User: What is the target, and what is its binding site like?

Advisor: It is a bacterial methyltransferase type 11 domain-containing protein. The site combines helices and loops, with hydrophobic side chains bordered by polar ones. All structures and binding outcomes here are computational predictions, with no assay behind them.

User: The target sequence is: MKLNLGCGDKILPEYTNVDVAPSRAGKKPDVLCDLRALTPFDDGVAEEILSVHVVEHFWRWEVVDILREWVRVLKPGGRMVIECPNLQSACETFLADPDRHAGPGSEGQRSMWVFYGDPSWRDPLMVHRWGYTPKSLASVLTEAGLVNIRQEAAQFKLREPRDMRIVGEKPENPGAQDRGSIWKKLFS

The starting 65-residue minibinder, our first reference, is: GLSPEEEEEKDERIEYLLNEIFFTSIDIVEVKERVGGPKVNEDPEMKNLQEELVESVRDLKEALQ

The predicted pose of the binder on its target:
Amino acid sequence: MKLNLGCGDKILPEYTNVDVAPSRAGKKPDVLCDLRALTPFDDGVAEEILSVHVVEHFWRWEVVDILREWVRVLKPGGRMVIECPNLQSACETFLADPDRHAGPGSEGQRSMWVFYGDPSWRDPLMVHRWGYTPKSLASVLTEAGLVNIRQEAAQFKLREPRDMRIVGEKPENPGAQDRGSIWKKLFS
Amino acid sequence: GLSPEEEEEKDERIEYLLNEIFFTSIDIVEVKERVGGPKVNEDPEMKNLQEELVESVRDLKEALQ
């Protein structure tokens, strides 16, 4: 199965669409679930996990544990695809036209939504709690146990500031890493 | 690469700057709503907040390097 975690309004027919609540437009996910604890899903059931504009809503100190939970649900060799704002690109876009932010319309405020989310939602779940670059996102994915990390062209937000798309894979033999437990070596 | 302590200091710096950007942006919205009109960008408080915002984003770009 393929999971679309934090689907919001983006209901994809080829995916099991998962979110904590229905979208503001009233679109219902296939599964209502806390993305921090994928309790409806067994180990190794997903061939792909897609997440678009989700990981920036977790605190930096919790994100690796959340990603480890997502890796638990992936099949060996399964892929994880993350799209989210590129914080480097956001800084560059802002600094190229800083006066735009104080403009009379909502367009100025839209360029700032990359940093902290759209406050018109009036929803704590829509607040950005961390920002990533391709390098820092690759680092947390590696820490969560993914391999073959690579950047691809973003597919969902195609306007500036540009999103990034980072892809990684669960190792084919994750259980093989349990041979000779590190705990046994550290505490013997 | 950076040591674990250096990574933590970098993360703390980034967190500080994201918070500064957030609160400065709230203050900008509040001044824009209070002052309003086509000359809001000439208001002295607005100018100070915009300069502060630019500095914070520039510092964030540097910290991300």

Each round mutates the reference, the best binder so far. Binder L64, on helix 2, packs against target L87 and T133. What happens to binding in the L64E variant?

Advisor: It likely drops sharply, and no reliable pose emerges. Glutamate probably pays a price for burying its charge beside target L87. We keep leucine.

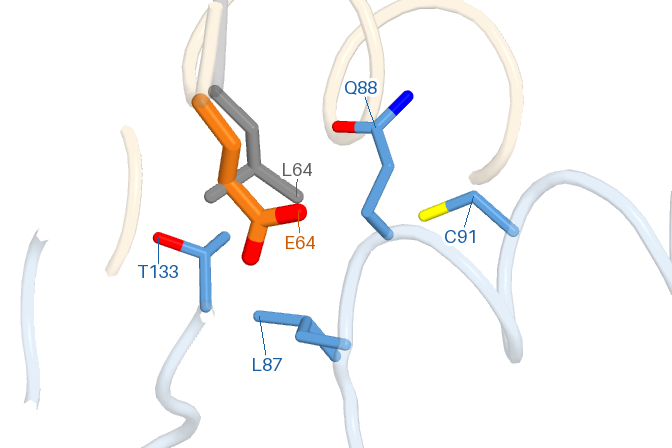
L64E overlaid on the reference pose near target L87 and T133, with the old side chain gray, the new one orange and target residues blue. The close-ups each come from a single predicted structure, whose polar contacts are dashed; the text counts only contacts that most of the models share.

User: I'm thinking about L64Y at that same contact. Worth it?

Advisor: Probably not; binding is predicted to fall steeply, with no dependable placement. Tyrosine offers nonpolar surface, but its rigid ring and hydroxyl may fit poorly where leucine sits.

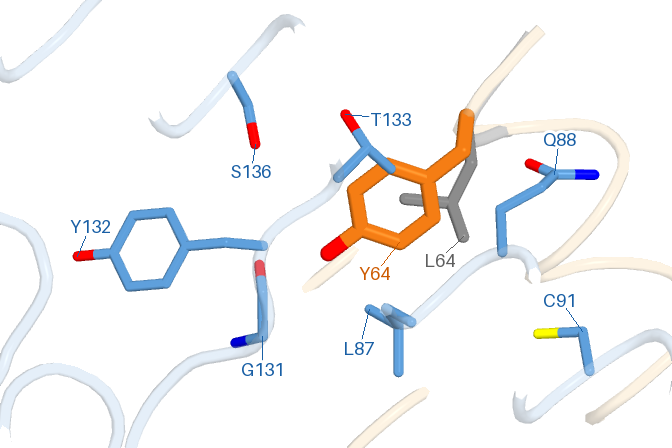
L64Y overlaid on the reference pose near target L87, Q88 and T133.

User: On helix 1, binder L18 touches target L87 and W130, while binder F22 touches target Y116. Is binding lost with L18K+F22I?

Advisor: Yes, predicted binding declines greatly, and the pose is uncertain. A charge in that hydrophobic patch is a plausible cause, though the pairing prevents assigning blame. Neither is kept.

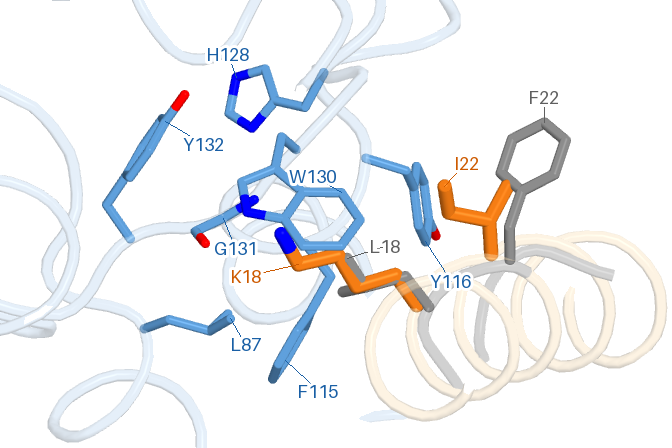
L18K+F22I overlaid on the reference pose near target L87, Y116 and W130.

User: What's the likely effect of L18I+L64F, replacing both of those leucines that meet target L87?

Advisor: Likely a loss in binding, with a shifted pose. I18 retains target L87 and W130 and adds G131; F64 keeps T133 but trades L87 for Q88. Binder F22 moves from target Y116 to H128 and R129. Side-chain shape apparently matters even among hydrophobic residues, so the reference stands.

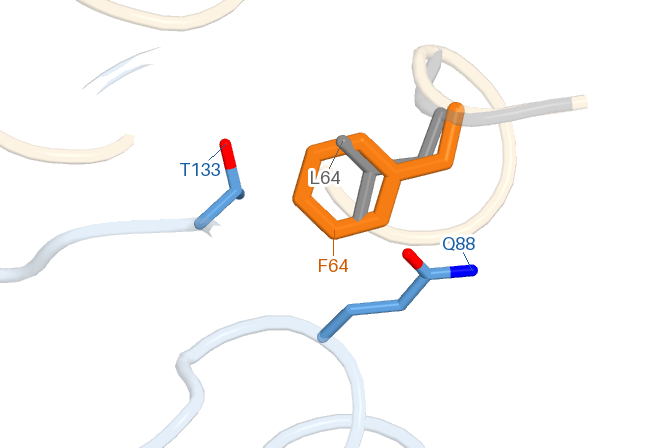
L64F near target Q88 and T133, with the old binder overlaid on the new pose.

User: Binder I28 has no consistent target contact, and binder Q50 only grazes target A102. Would I28L+Q50V compromise the hold?

Advisor: Yes, likely severely, as no trustworthy pose is found. Such sparse starting contacts don't explain the loss. Both are discarded.

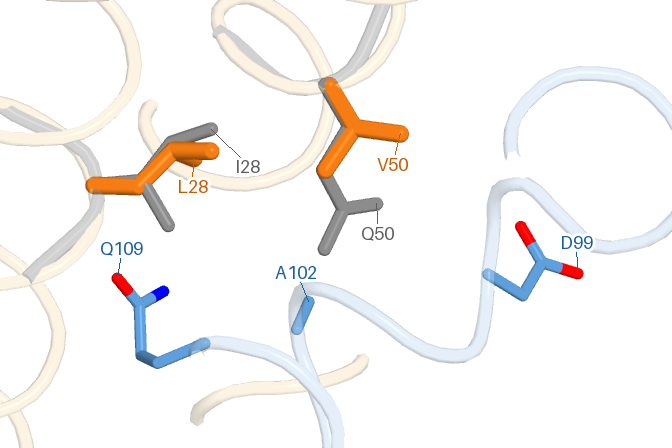
I28L+Q50V overlaid on the reference pose near target D99, A102 and Q109.

User: How is the thermodynamic favourability of binding affected by Q50K+L64N, changing the residues beside target A102 and L87?

Advisor: It is predicted to go far down, leaving the pose unresolved. Short, polar asparagine probably cannot replace leucine's packing, although lysine's share is unknown. The reference stays.

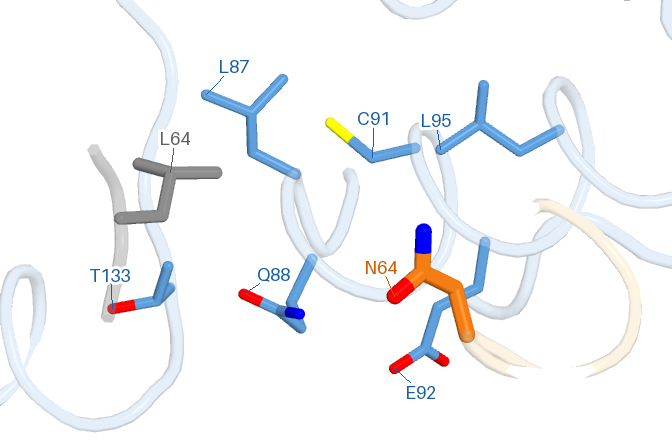
L64N overlaid on the reference pose near target L87, C91 and T133.

User: Binder K61 lies against target C91, E92 and L95, and Q50 still skims target A102. What happens with Q50R+K61Y?

Advisor: Binding likely goes up, making this the new reference. R50 packs against target A102 and hydrogen-bonds to the backbone of D99 and A102. Y61 keeps lysine's partners, adds Q88 and hydrogen-bonds to E92. Binder K32 loses its hydrogen bond to target G103's backbone. Arginine's reach and tyrosine's broad ring may both help, but neither is tested alone.

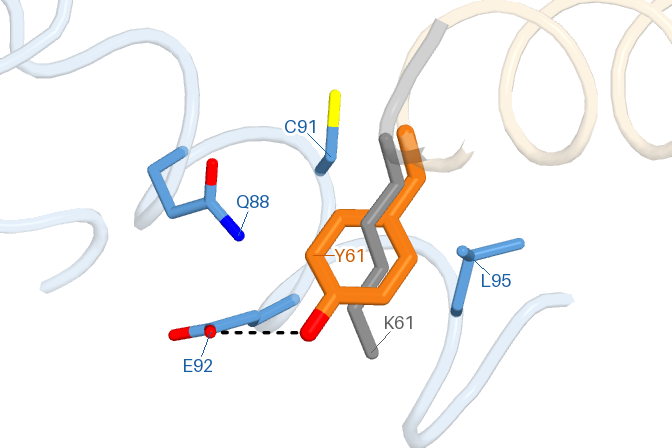
K61Y beside target Q88, C91, E92 and L95.

User: Binder L53 rests on target F94, A102 and M112. Is L53I worth it?

Advisor: Not for binding; little change is expected. Isoleucine keeps A102 and M112 but lets go of F94, suggesting some latitude in hydrophobic shape here. Leucine remains.

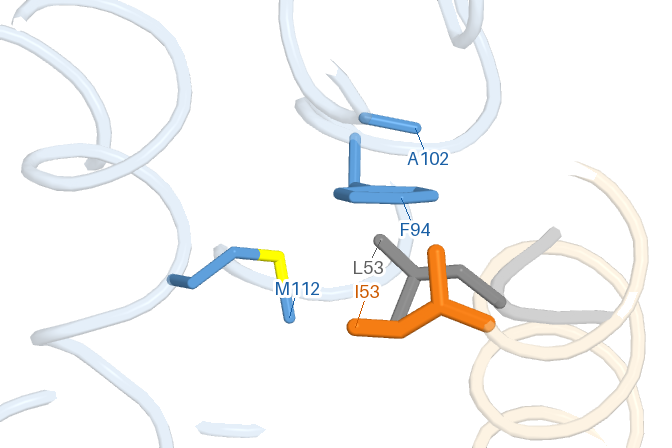
L53I beside target F94, A102 and M112.

User: Is binding lost with F22K, which replaces the binder's ring against target Y116?

Advisor: No, a gain is predicted, and F22K joins the reference. Lysine still packs against Y116, so the contacts don't explain the improvement. Possibly its methylene chain covers the ring while its charged tip stays in water.

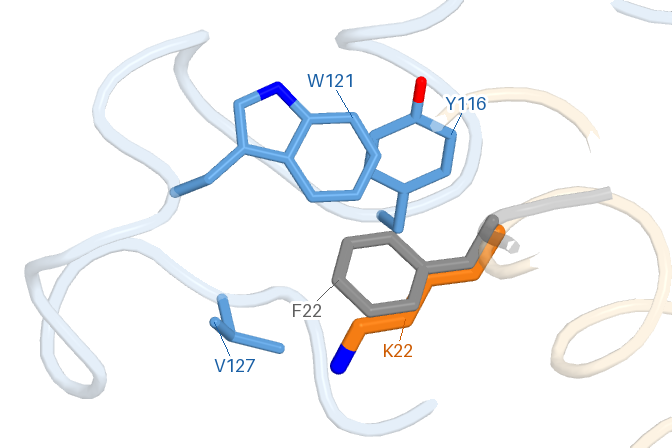
F22K near target Y116, W121 and V127.

User: Binder V54 touches target F94 and P98; binder V57 touches target C91, F94, L95 and F115. What's the likely effect of V54A+V57I?

Advisor: Likely a large loss in binding. A54 no longer reaches P98, while I57 adds M112. Binder I28 loses target P104, which it touches in the current reference, and binder R50 loses its bond to target D99. Shrinking one residue while enlarging the other may unsettle the helix against the target. Both valines stay.

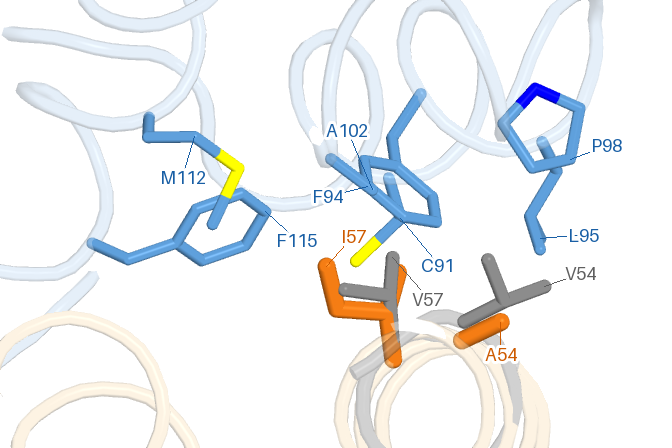
V54A+V57I near target F94, P98, M112 and F115.

User: Binder S25 sits against target Y116. Would S25N weaken the hold?

Advisor: Unlikely; the hold probably stays about the same. Asparagine keeps that packing and hydrogen-bonds to target H101, Q109 and Y116, while binder I28, K32 and M46 all lose target P104. The new bonds may merely replace bonds to water. We keep serine.

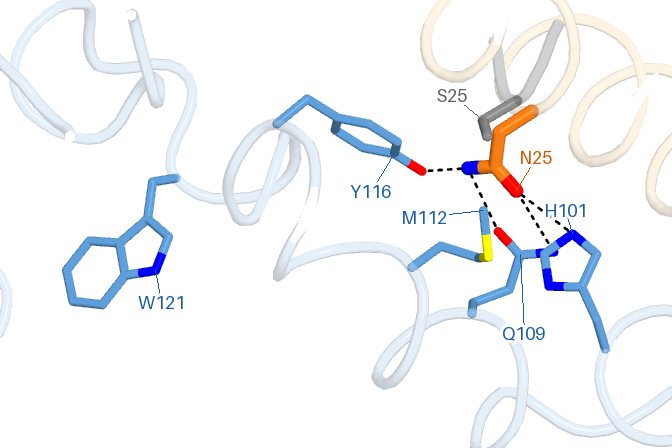
S25N near target H101, Q109 and Y116.

User: How does L64K, at the contact with target L87 and T133, affect the favourability of binding?

Advisor: It is predicted to plunge, with no credible pose. Both charges fare badly here, suggesting that the spot favors a fitted nonpolar side chain. Leucine stays.

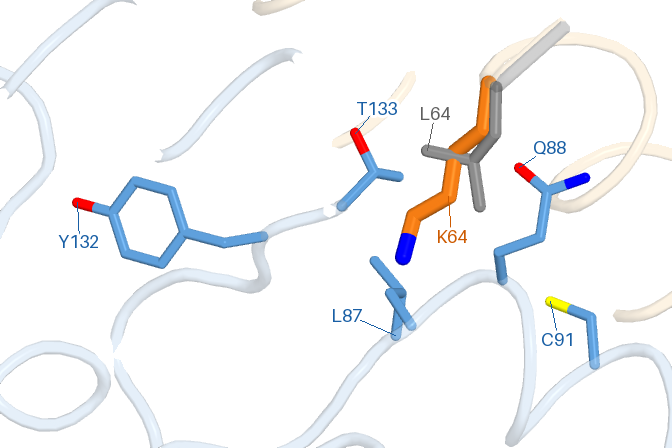
L64K overlaid on the reference pose near target L87, Q88 and T133.

User: Binder E7 has no lasting target contact, and binder K32 now leans on target P104. What happens with E7R+K32G?

Advisor: Binding likely improves, and both enter the reference. R7 only brushes target R60, and G32 hardly meets P104. These faint contacts don't account for the gain, and neither mutation can be credited separately.

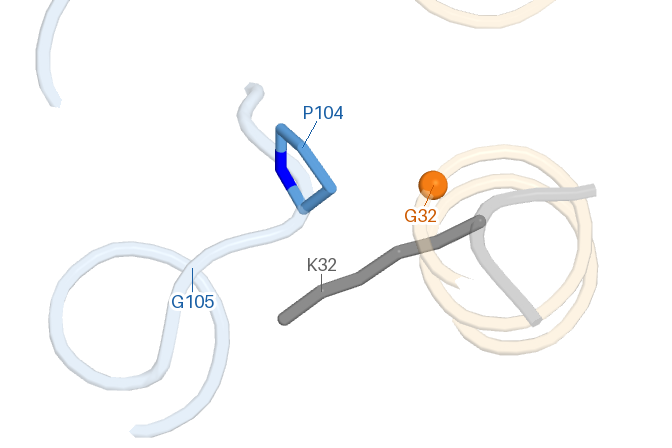
K32G near target P104 and G105.

User: I'm considering F23I+S25N. Binder F23 makes no regular target contact, and S25 packs against target Y116. Worth it?

Advisor: Not for binding; no real change is expected. I23 also lacks a steady partner, while N25 hydrogen-bonds to target Q109 and Y116 and packs against M112. Again, extra hydrogen bonds bring no evident benefit, so neither is kept.

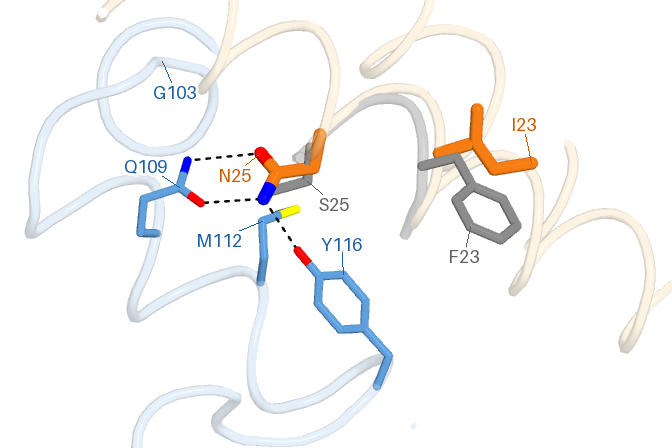
F23I+S25N with target Q109, M112 and Y116.

User: Binder L60 packs against target C91 and F115, and binder L64 against target L87 and T133. Is binding lost with L60Q+L64A?

Advisor: Yes, predicted binding declines drastically, without a convincing pose. Polar glutamine and small alanine probably strip away hydrophobic packing, though their effects can't be separated. Both leucines stay.

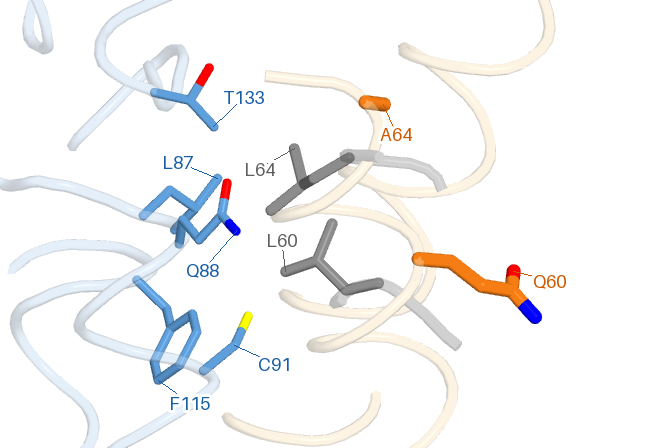
L60Q+L64A overlaid on the reference pose near target L87, C91, F115 and T133.

User: Which design comes out best overall?

Advisor: The one carrying E7R+F22K+K32G+Q50R+K61Y. It has a confidently modelled interface and is predicted to bind far better than the start.

Its sequence is: GLSPEEREEKDERIEYLLNEIKFTSIDIVEVGERVGGPKVNEDPEMKNLREELVESVRDLYEALQ

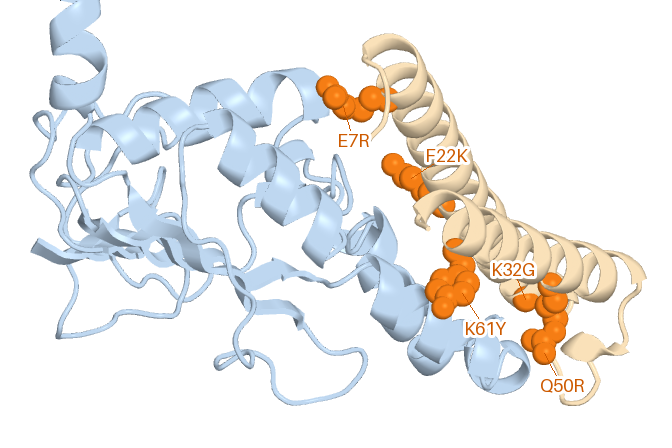
The final complex, with the target pale blue, the binder pale orange and side chains that differ from the start as orange spheres.

User: What does this target want from a binder?

Advisor: The predictions favor a closely fitted hydrophobic core. On binder helix 2, that means leucine or isoleucine at 53, valines at 54 and 57, and leucines at 60 and 64, covering target L87, C91, F94, L95 and M112. On helix 1, binder L18 and I21 meet target F115. Binder I14 and E15 pack against target W130, and binder D11 forms a salt bridge with target R60, though those three and I21 go untested.

Around this core, the predictions favor binder lysine at 22 against target Y116, and arginine at 50 together with tyrosine at 61, hydrogen-bonding to target A102's backbone and E92 respectively. Binder R7 with G32 is also favored, for unclear reasons, while position 25 accepts serine or asparagine.

They argue most clearly against charge or tyrosine at binder position 64, where every replacement, alone or paired, lowers predicted binding. Paired mutations also suggest caution about charge at 18, polarity at 60, resizing the two valines, and combining leucine at 28 with valine at 50.